Reading a nanobody's interface with ribosome-binding factor A

Our starting design is a nanobody that lies across strands and neighboring loops of ribosome-binding factor A from Spirochaetota.

The target sequence is: MSEHSQKRIESRVREAVGMLIVSGEIKNPLLNTLVSVTRVVVSKDNAYATVYLSAPIDDHDLECSITALTKAAGFIQKRVGDFLGTRNTPRLTFKADVAVRDGDEINALLDSLRQEREKAGNGE

The starting nanobody is: EVKLVESGGGLVQPGGSLRLSCAASGRTSSIDNLGWYRQTPGKQRDLVAGGNIIGNTGYGDSVKGRFTISRDNTKNTVYLQMNSLKPEDTAVYYCAAYVWLPSRGHSFQYWGQGTQVTVSS

Structure prediction before any mutation:
Amino acid sequence: MSEHSQKRIESRVREAVGMLIVSGEIKNPLLNTLVSVTRVVVSKDNAYATVYLSAPIDDHDLECSITALTKAAGFIQKRVGDFLGTRNTPRLTFKADVAVRDGDEINALLDSLRQEREKAGNGE
Amino acid sequence: EVKLVESGGGLVQPGGSLRLSCAASGRTSSIDNLGWYRQTPGKQRDLVAGGNIIGNTGYGDSVKGRFTISRDNTKNTVYLQMNSLKPEDTAVYYCAAYVWLPSRGHSFQYWGQGTQVTVSS
């Protein structure tokens, strides 16, 4: 029950934050609207949520977007609360989701491509 | 799950053009944004271009003005039009997309197999 409730809250937070990013309601030129929420982790007491973001943009623009979201955290928390219809909206922290694009996934892909190239040789 | 397949790579002369495609199959309604990346052997991948479902786009500095990303949602396909190609554009090009899985509360990143682009010396 609490696990399903926690995942529901995480999914709804992702939806609410995602809508605010693309809608233009967050008035900060540092926010690149290509960022999207890739993961939300809500604390067991539902008091805090970490919102992870990524985008197909360079690292500098992503960090600028994180800064813009952090500066607007209070506004975002209020709008998330309105969206959820709850009194106990978690306090939001925003971070870049570098783990999803980590070198482990890239290294595995590179190793697979090297093996395919070596195997394919001249046959192509 | 989602499967991404790149196509359209090949050998082209400097100044030429190529159009890459990234066709998505499976749970395509869960794809939010998609990025094009490129990599030369022994180096980390570089961001080339990105786009989301509502049409926002972004480009790496080295390709701005020469490359254009576009999307055809009816075909679940994202394109990279590459114009004014240079030898330094030679690389394996990959598409990658984030797919949100509500039951797990996070996104997974899916990659295509890669397509080789070679701009002749």
């Amino acid at each position: 029950m609490s696990e399903h409730s926690q995942k529901r809250i995480e999914s709804r937070v992702r939806e609410a934050v995602g809508m605010l990013i693309v809608s233009g309601e967050i008035k900060n030129p540092l926010l690149n609207t290509l960022v999207s929420v890739t993961r939300v982790v809500v604390s067991k007491d539902n008091a805090y949520a970490t919102v992870y973001l990524s985008a197909p943009i360079d690292d500098h623009d992503l960090e600028c977007s994180i800064t813009a979201l952090t500066k607007a955290a209070g506004f975002i928390q209020k709008r998330v609360g309105d969206f959820l219809g709850t009194r106990n909206t978690p306090r939001l922290t925003f971070k870049a989701d570098v783990a999803v694009r980590d070198g482990d996934e890239i290294n595995a892909l590179l190793d697979s491509l090297r093996q395919e190239r070596e195997k394919a040789g001249n046959g192509e | 799950e989602v499967k991404l397949v790149e196509s359209g790579g090949g050998l082209v002369q400097p100044g030429g053009s190529l159009r890459l495609s990234c066709a998505a199959s499976g749970r395509t309604s869960s794809i939010d944004n998609l990025g094009w990346y490129r990599q030369t052997p022994g180096k980390q991948r570089d961001l080339v271009a990105g786009g989301n479902i509502i049409g926002n786009t972004g480009y790496g500095d080295s390709v701005k003005g020469r490359f254009t990303i576009s999307r055809d949602n009816t075909k679940n396909t994202v394109y990279l039009q590459m114009n004014s190609l240079k030898p330094e554009d030679t690389a394996v090009y990959y598409c990658a997309a984030y797919v949100w899985l509500p039951s797990r509360g996070h996104s997974f990143q899916y990659w295509g197999q890669g397509t080789q682009v070679t701009v002749s010396s």

Numbering runs sequentially along each chain, not by an antibody scheme. In the binder's CDR1, Asp32 and Asn33 meet target Ser36, while CDR2 hydrogen-bonds to target Thr33. In CDR3, Tyr98 bonds to target Ser54, and Trp100 and Ser107 lie against target Thr38. Every structure and binding effect here is calculated, and only experiments could confirm them. Each step mutates the template, meaning the best binder so far.

1. What's the binding verdict on p.Asp32Ile with p.Ser107Val? Unfavorable: predicted binding is weaker. In the template, Asp32 rests against target Ser36, and Ser107 makes a backbone-to-backbone hydrogen bond with target Thr38. Both become branched hydrocarbons, which may suit these polar neighbors poorly, but the variant cannot be placed reliably.

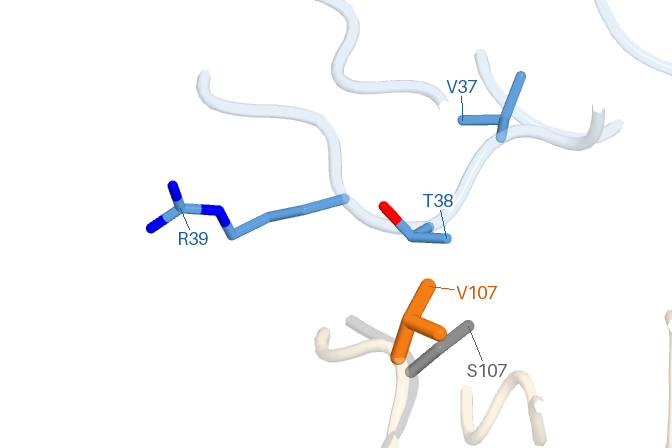
The p.Ser107Val mutation overlaid on the template's pose, with the old side chain gray, the new one orange, and target Val37, Thr38 and Arg39 blue. Throughout, dashed lines are the polar contacts of just the one model drawn; some don't hold up in repeat predictions, and the text doesn't count them.

2. How should p.Pro102Tyr with p.Ser107Lys rank against the template? Far below it, by prediction. Pro102 has no steady contact, though proline can help shape a loop. Lysine brings a long, positive side chain to the backbone pairing with target Thr38. Either change could be responsible.

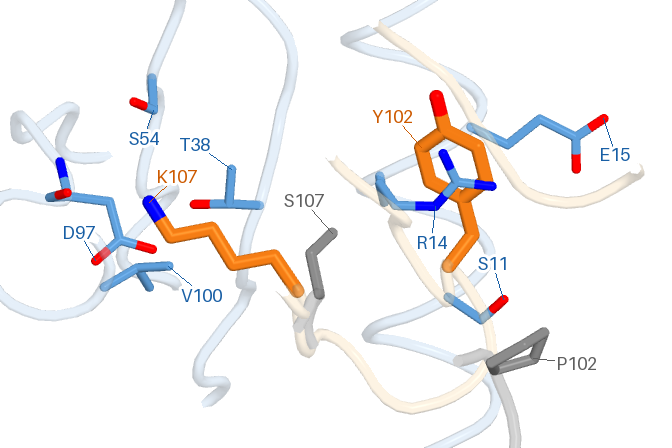
The p.Ser107Lys and p.Pro102Tyr mutations overlaid on the template's pose, with target Arg14, Thr38 and Ser54.

3. Do we keep or toss p.Gly58Leu with p.Ser103Glu? Toss; modelled binding worsens. Gly58 only grazes target Leu34, as Ser103 does target Lys7. You might expect a new hydrophobic contact and a salt bridge, yet no dependable structure emerges, and such faint contacts do not explain the loss.

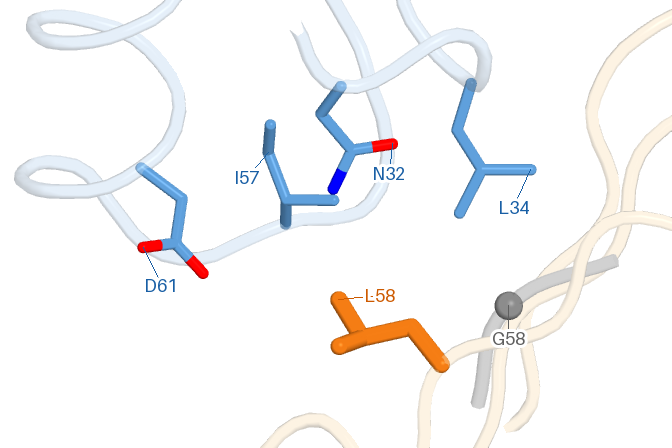
The p.Gly58Leu mutation with target Asn32, Leu34, Ile57 and Asp61.

4. Does p.Asn52Arg with p.Tyr98Glu undermine what the template does well? Yes, severely, the prediction says. Asn52 hydrogen-bonds to the backbone of target Thr33, while Tyr98 bonds to target Ser54 and leans on target Val100. A longer arginine and a ringless glutamate plausibly disturb both patches, though we cannot divide the blame.

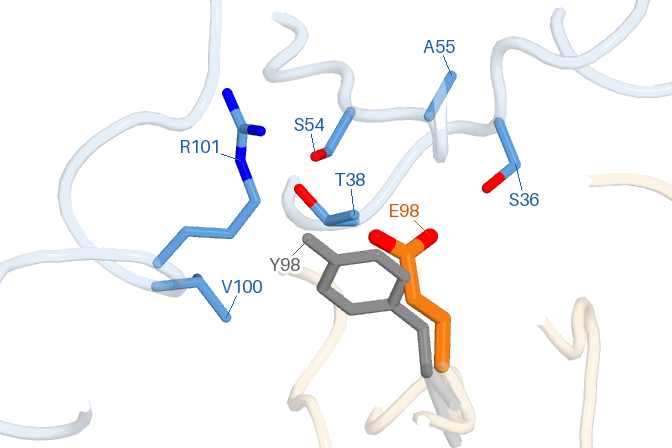
The p.Tyr98Glu mutation overlaid on the template's pose, with target Ser54, Ala55 and Val100.

5. Does a variant carrying p.Asn33Ile and p.Asn56Thr lose affinity? Yes, predicted affinity is lost. Asn33 hydrogen-bonds to the target's Ser36 and Leu34 backbone, and Asn56 to target Thr33. Isoleucine's side chain cannot make such bonds and may fit awkwardly, while threonine may not reach its partner. The variant's own contacts are uncertain.

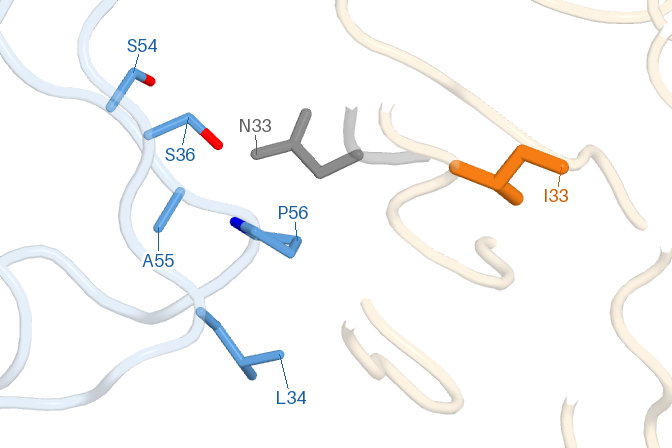
The p.Asn33Ile mutation with target Leu34, Ser36 and Pro56.

6. Can p.Asp32Gln with p.Gly58Ala be regarded as beneficial? No, it is computed to be detrimental. Glutamine removes a negative charge beside target Ser36, and alanine adds a methyl group near target Leu34. Perhaps the charge matters, or glycine's small size, but there is no trustworthy placement to inspect.

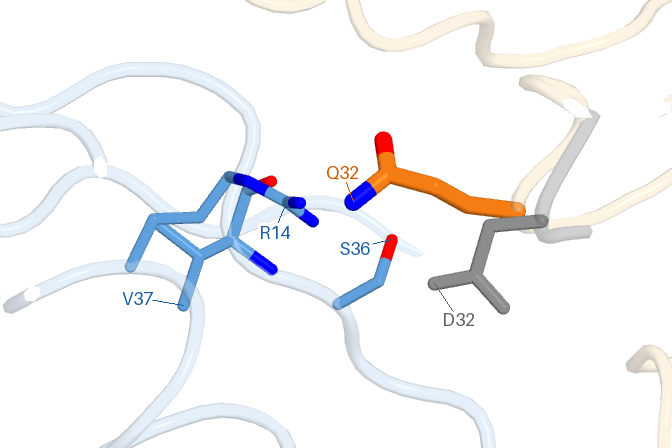
The p.Asp32Gln mutation overlaid on the template's pose, with target Arg14, Ser36 and Val37.

7. What's the verdict on p.Asn56Thr with p.Ser107Asn? Unfavorable: much weaker binding is expected. These mutations alter the residues that bond to target Thr33 and Thr38, respectively. Both replacements are polar, so reach or shape may be the trouble, although neither is tested alone.

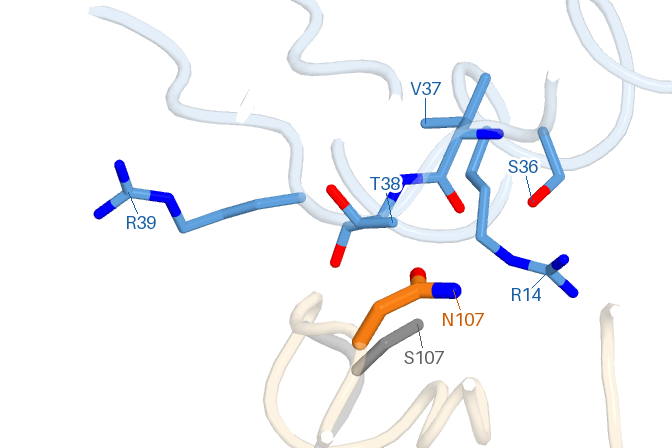
The p.Ser107Asn mutation overlaid on the template's pose, with target Arg14, Thr38 and Arg39.

8. Where does p.Asn33Ser with p.His106Glu rank? Above the template in predicted binding, so both mutations carry forward. Ser33 gives up asparagine's hydrogen bonds and merely brushes target Ser36 and Pro56. Glu106 keeps histidine's contact with target Arg39 and adds a salt bridge to target Arg101. That bridge is a plausible source of the gain, though serine may contribute. The binder's Arg104 now also sits near target Arg101, positive beside positive.

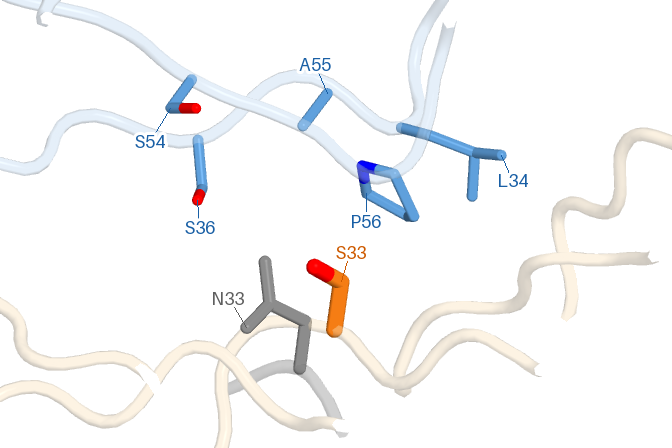
The p.Asn33Ser mutation with target Leu34, Ser36 and Pro56.

9. Keep or toss p.Glu106Asp with p.Phe108Trp? Toss; modelled binding worsens sharply. Aspartate retains the charge but is a carbon shorter, and may struggle to reach target Arg101. Phe108 nestles against the target's Arg101, Gly103 and Ile106, where tryptophan may be too bulky. Without a reliable structure, both explanations stay open.

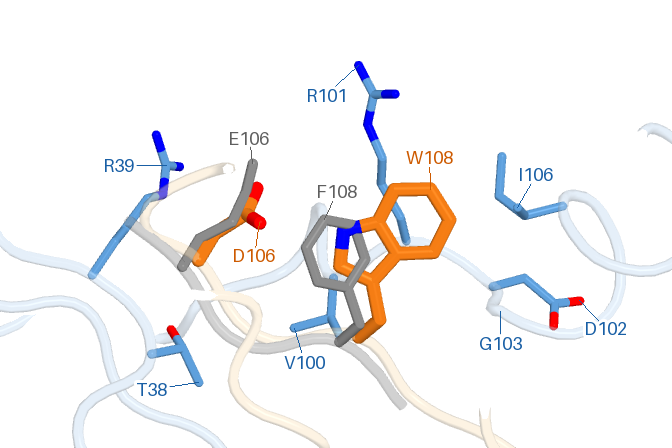
The p.Phe108Trp and p.Glu106Asp mutations with target Arg39, Arg101, Gly103 and Ile106.

10. Does p.Arg104Leu with p.Gln109Lys undermine the template? No, it is predicted to build on it, and becomes the new template. Leu104 removes the like charge near target Arg101 and lightly meets target Ile106. Lys109 keeps glutamine's backbone hydrogen bonds to target Arg101 and Gly103. Relief of repulsion is a reasonable inference, but the credit belongs to the pair.

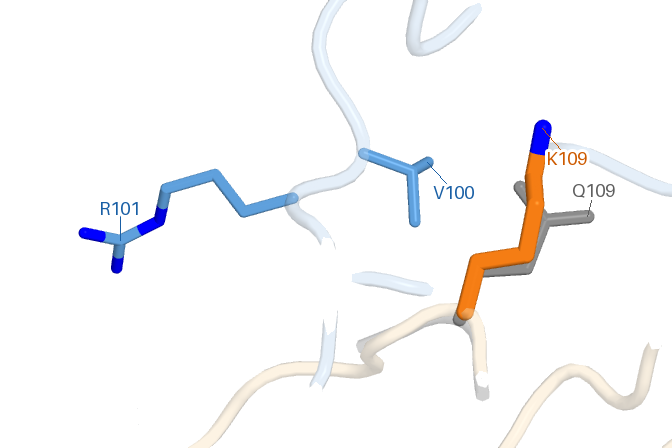
The p.Gln109Lys mutation with target Val100 and Arg101.

11. Does p.Gly50Asp with p.Ser107His cost affinity? Yes, a large loss is computed. Gly50 skims target Leu34 and Pro56, a nonpolar patch that would probably accommodate a carboxylate poorly. Histidine meanwhile brings a ring to the pairing with target Thr38. How the variant would sit is unresolved.

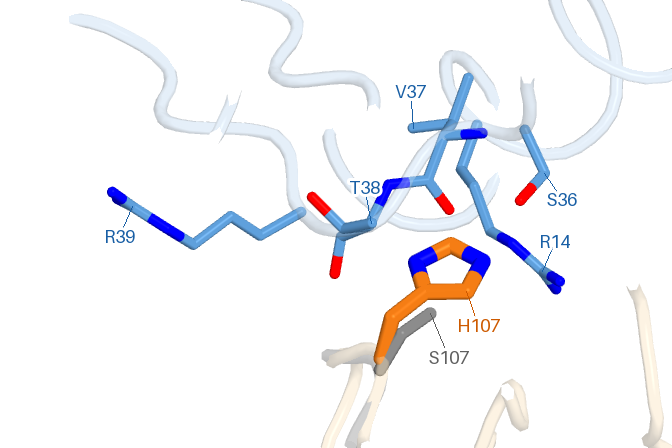
The p.Ser107His mutation overlaid on the template's pose, with target Arg14, Thr38 and Arg39.

12. Is p.Tyr98Trp with p.Ser107Asp beneficial? No, it is about neutral in predicted binding, and the template stays. Trp98 preserves the hydrogen bond to target Ser54 and contact with target Ala55 and Pro56. It leaves target Val100, which the binder's Lys109 now meets. Asp107 keeps the backbone bond to target Thr38, and the binder's Asn56 gains one to the backbone of target Thr33. Both positions apparently allow some change, at least together.

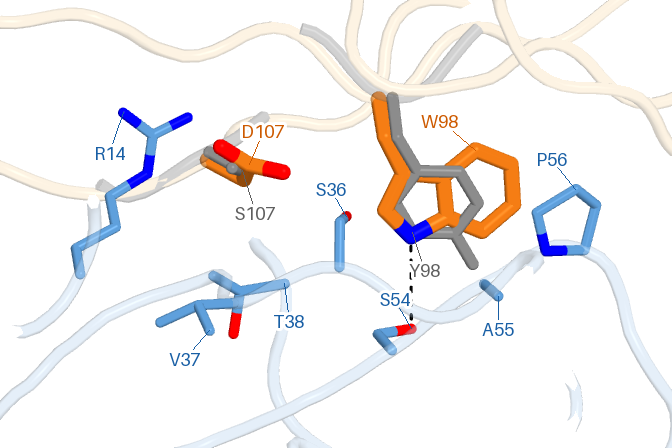
The p.Tyr98Trp and p.Ser107Asp mutations with target Thr38, Ser54, Ala55 and Pro56.

13. What's the verdict on p.Gly105Arg with p.Phe108Leu? Favorable: predicted binding is stronger, and both join the template. Gly105 scarcely reaches target Thr38 and Arg39, whereas Arg105 extends to a target helix, lying against its Lys7 and forming a salt bridge with its Glu10. Leu108 retains phenylalanine's partners, target Arg101, Gly103 and Ile106. The new bridge probably helps, though leucine may also fit better.

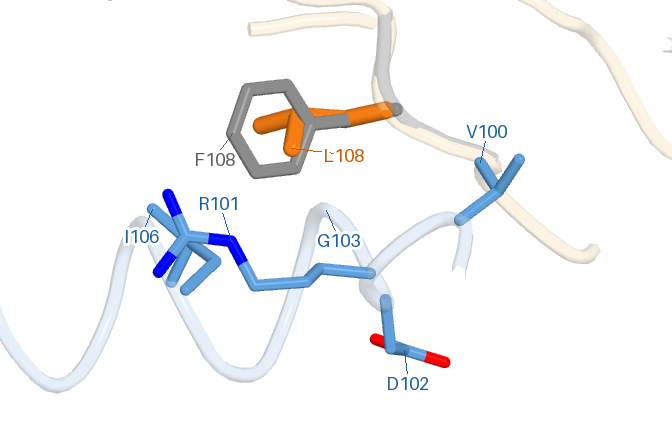
The p.Phe108Leu mutation with target Arg101, Gly103 and Ile106.

14. How should p.Asp32Tyr with p.Ser107Asn be ranked? Far below the template in modelled binding. By now Asp32 forms a salt bridge with target Arg14, which uncharged tyrosine cannot reproduce. Yet Asn107, at the pairing with target Thr38, also accompanies the large loss in step 7, so either mutation may matter.

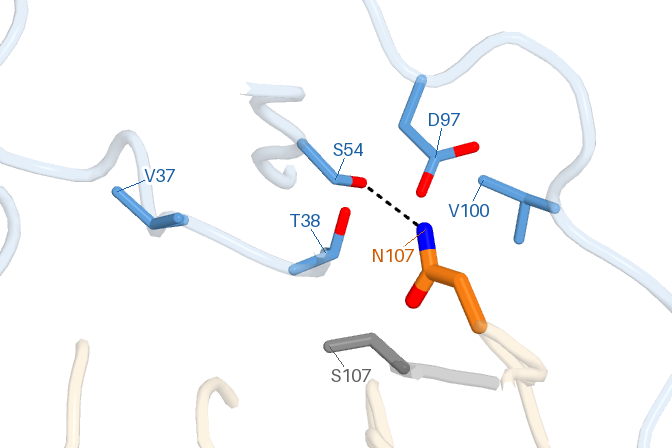
The p.Ser107Asn mutation with target Val37, Thr38 and Ser54.

15. On the present template, do we keep or toss p.Asp32Ile with p.Ser107Val? Toss; expected binding worsens greatly. Val107 retains serine's contacts with target Thr38, but Ile32 loses the bridge to target Arg14 and hardly reaches target Ser36. Packing also disappears between Asn56 and target Leu34, Tyr98 and target Val100, and Trp100 and target Thr38. This points toward the missing aspartate without clearing valine.

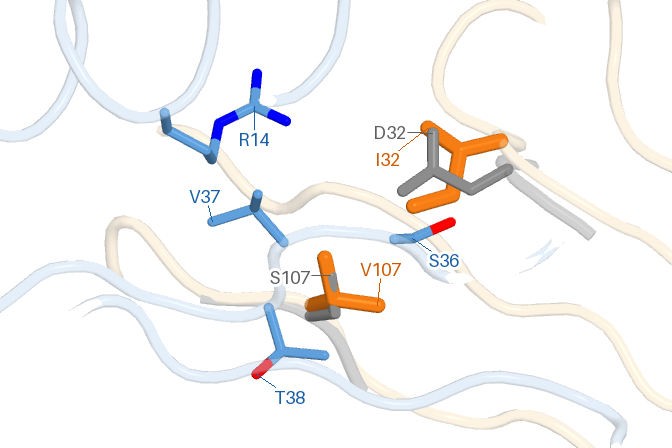
The p.Ser107Val and p.Asp32Ile mutations with target Arg14, Ser36 and Thr38.

16. Does p.Asp32Leu with p.Gly58Val undermine the template? Yes, the predicted damage is large. Leucine roughly matches aspartate's shape but cannot form the bridge to target Arg14, and valine adds bulk near target Leu34. Every variant replacing Asp32 or Gly58 has fared worse, though always with another mutation present.

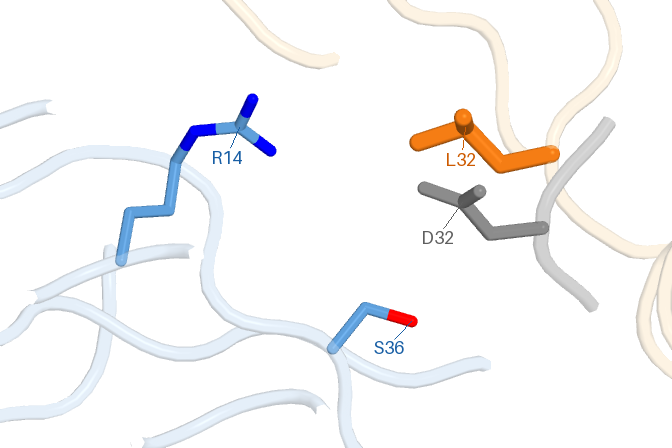
The p.Asp32Leu mutation with target Arg14 and Ser36.

17. Does a variant with p.Trp100Gly and p.Glu106Gly lose affinity? Yes, computed affinity falls steeply. Glycines replace both the ring resting on target Arg14 and Thr38 and the carboxylate paired with target Arg101. They may also make CDR3 floppier, and no convincing bound arrangement emerges.

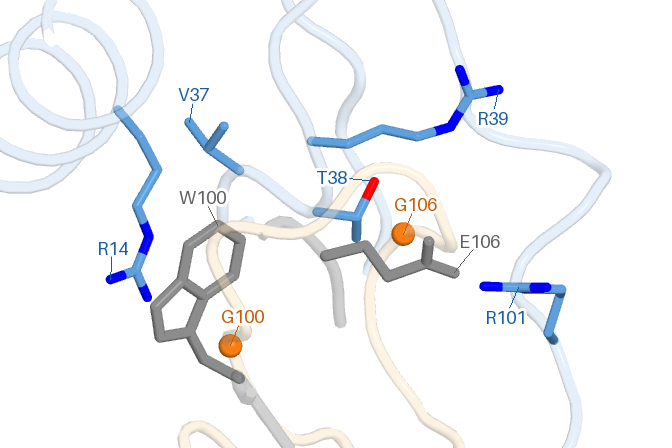
The p.Trp100Gly and p.Glu106Gly mutations overlaid on the template's pose, with target Arg14, Thr38 and Arg101.

The best design overall is the template from step 13, which ranks far above the start in predicted binding. It carries p.Asn33Ser, p.Arg104Leu, p.Gly105Arg, p.His106Glu, p.Phe108Leu and p.Gln109Lys.

Its sequence is: EVKLVESGGGLVQPGGSLRLSCAASGRTSSIDSLGWYRQTPGKQRDLVAGGNIIGNTGYGDSVKGRFTISRDNTKNTVYLQMNSLKPEDTAVYYCAAYVWLPSLRESLKYWGQGTQVTVSS

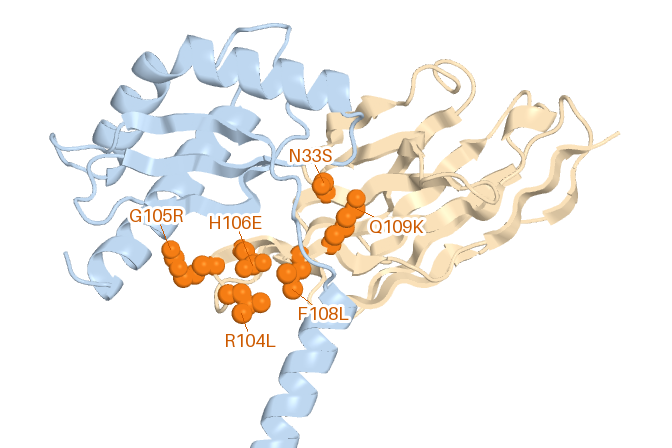
The final complex, with the target pale blue, the binder pale orange and side chains that differ from the start as orange spheres.

So what does this target want from a binder? Since mutations come in pairs, individual roles are inferred, but the predictions favor complementary charges: Asp32 for target Arg14, Arg105 for target Glu10, and Glu106 for target Arg101, with an uncharged residue at binder position 104. For packing, they favor a hydrogen-bonding aromatic at 98 beside target Ser54, tryptophan at 100 against target Arg14, and a moderately sized hydrophobe at 108 beside target Ile106.

They also favor keeping the binder's Asn52 and Asn56 bonded to target Thr33, and the backbone bonds from binder positions 107 and 109. Serine serves at 33 and 107, with aspartate tolerated at 107 alongside Trp98. The predictions weigh against enlarging the binder's glycines at 50 and 58, stripping its aromatic rings at 98 and 100, or giving up the acidic side chains that face the target's arginines.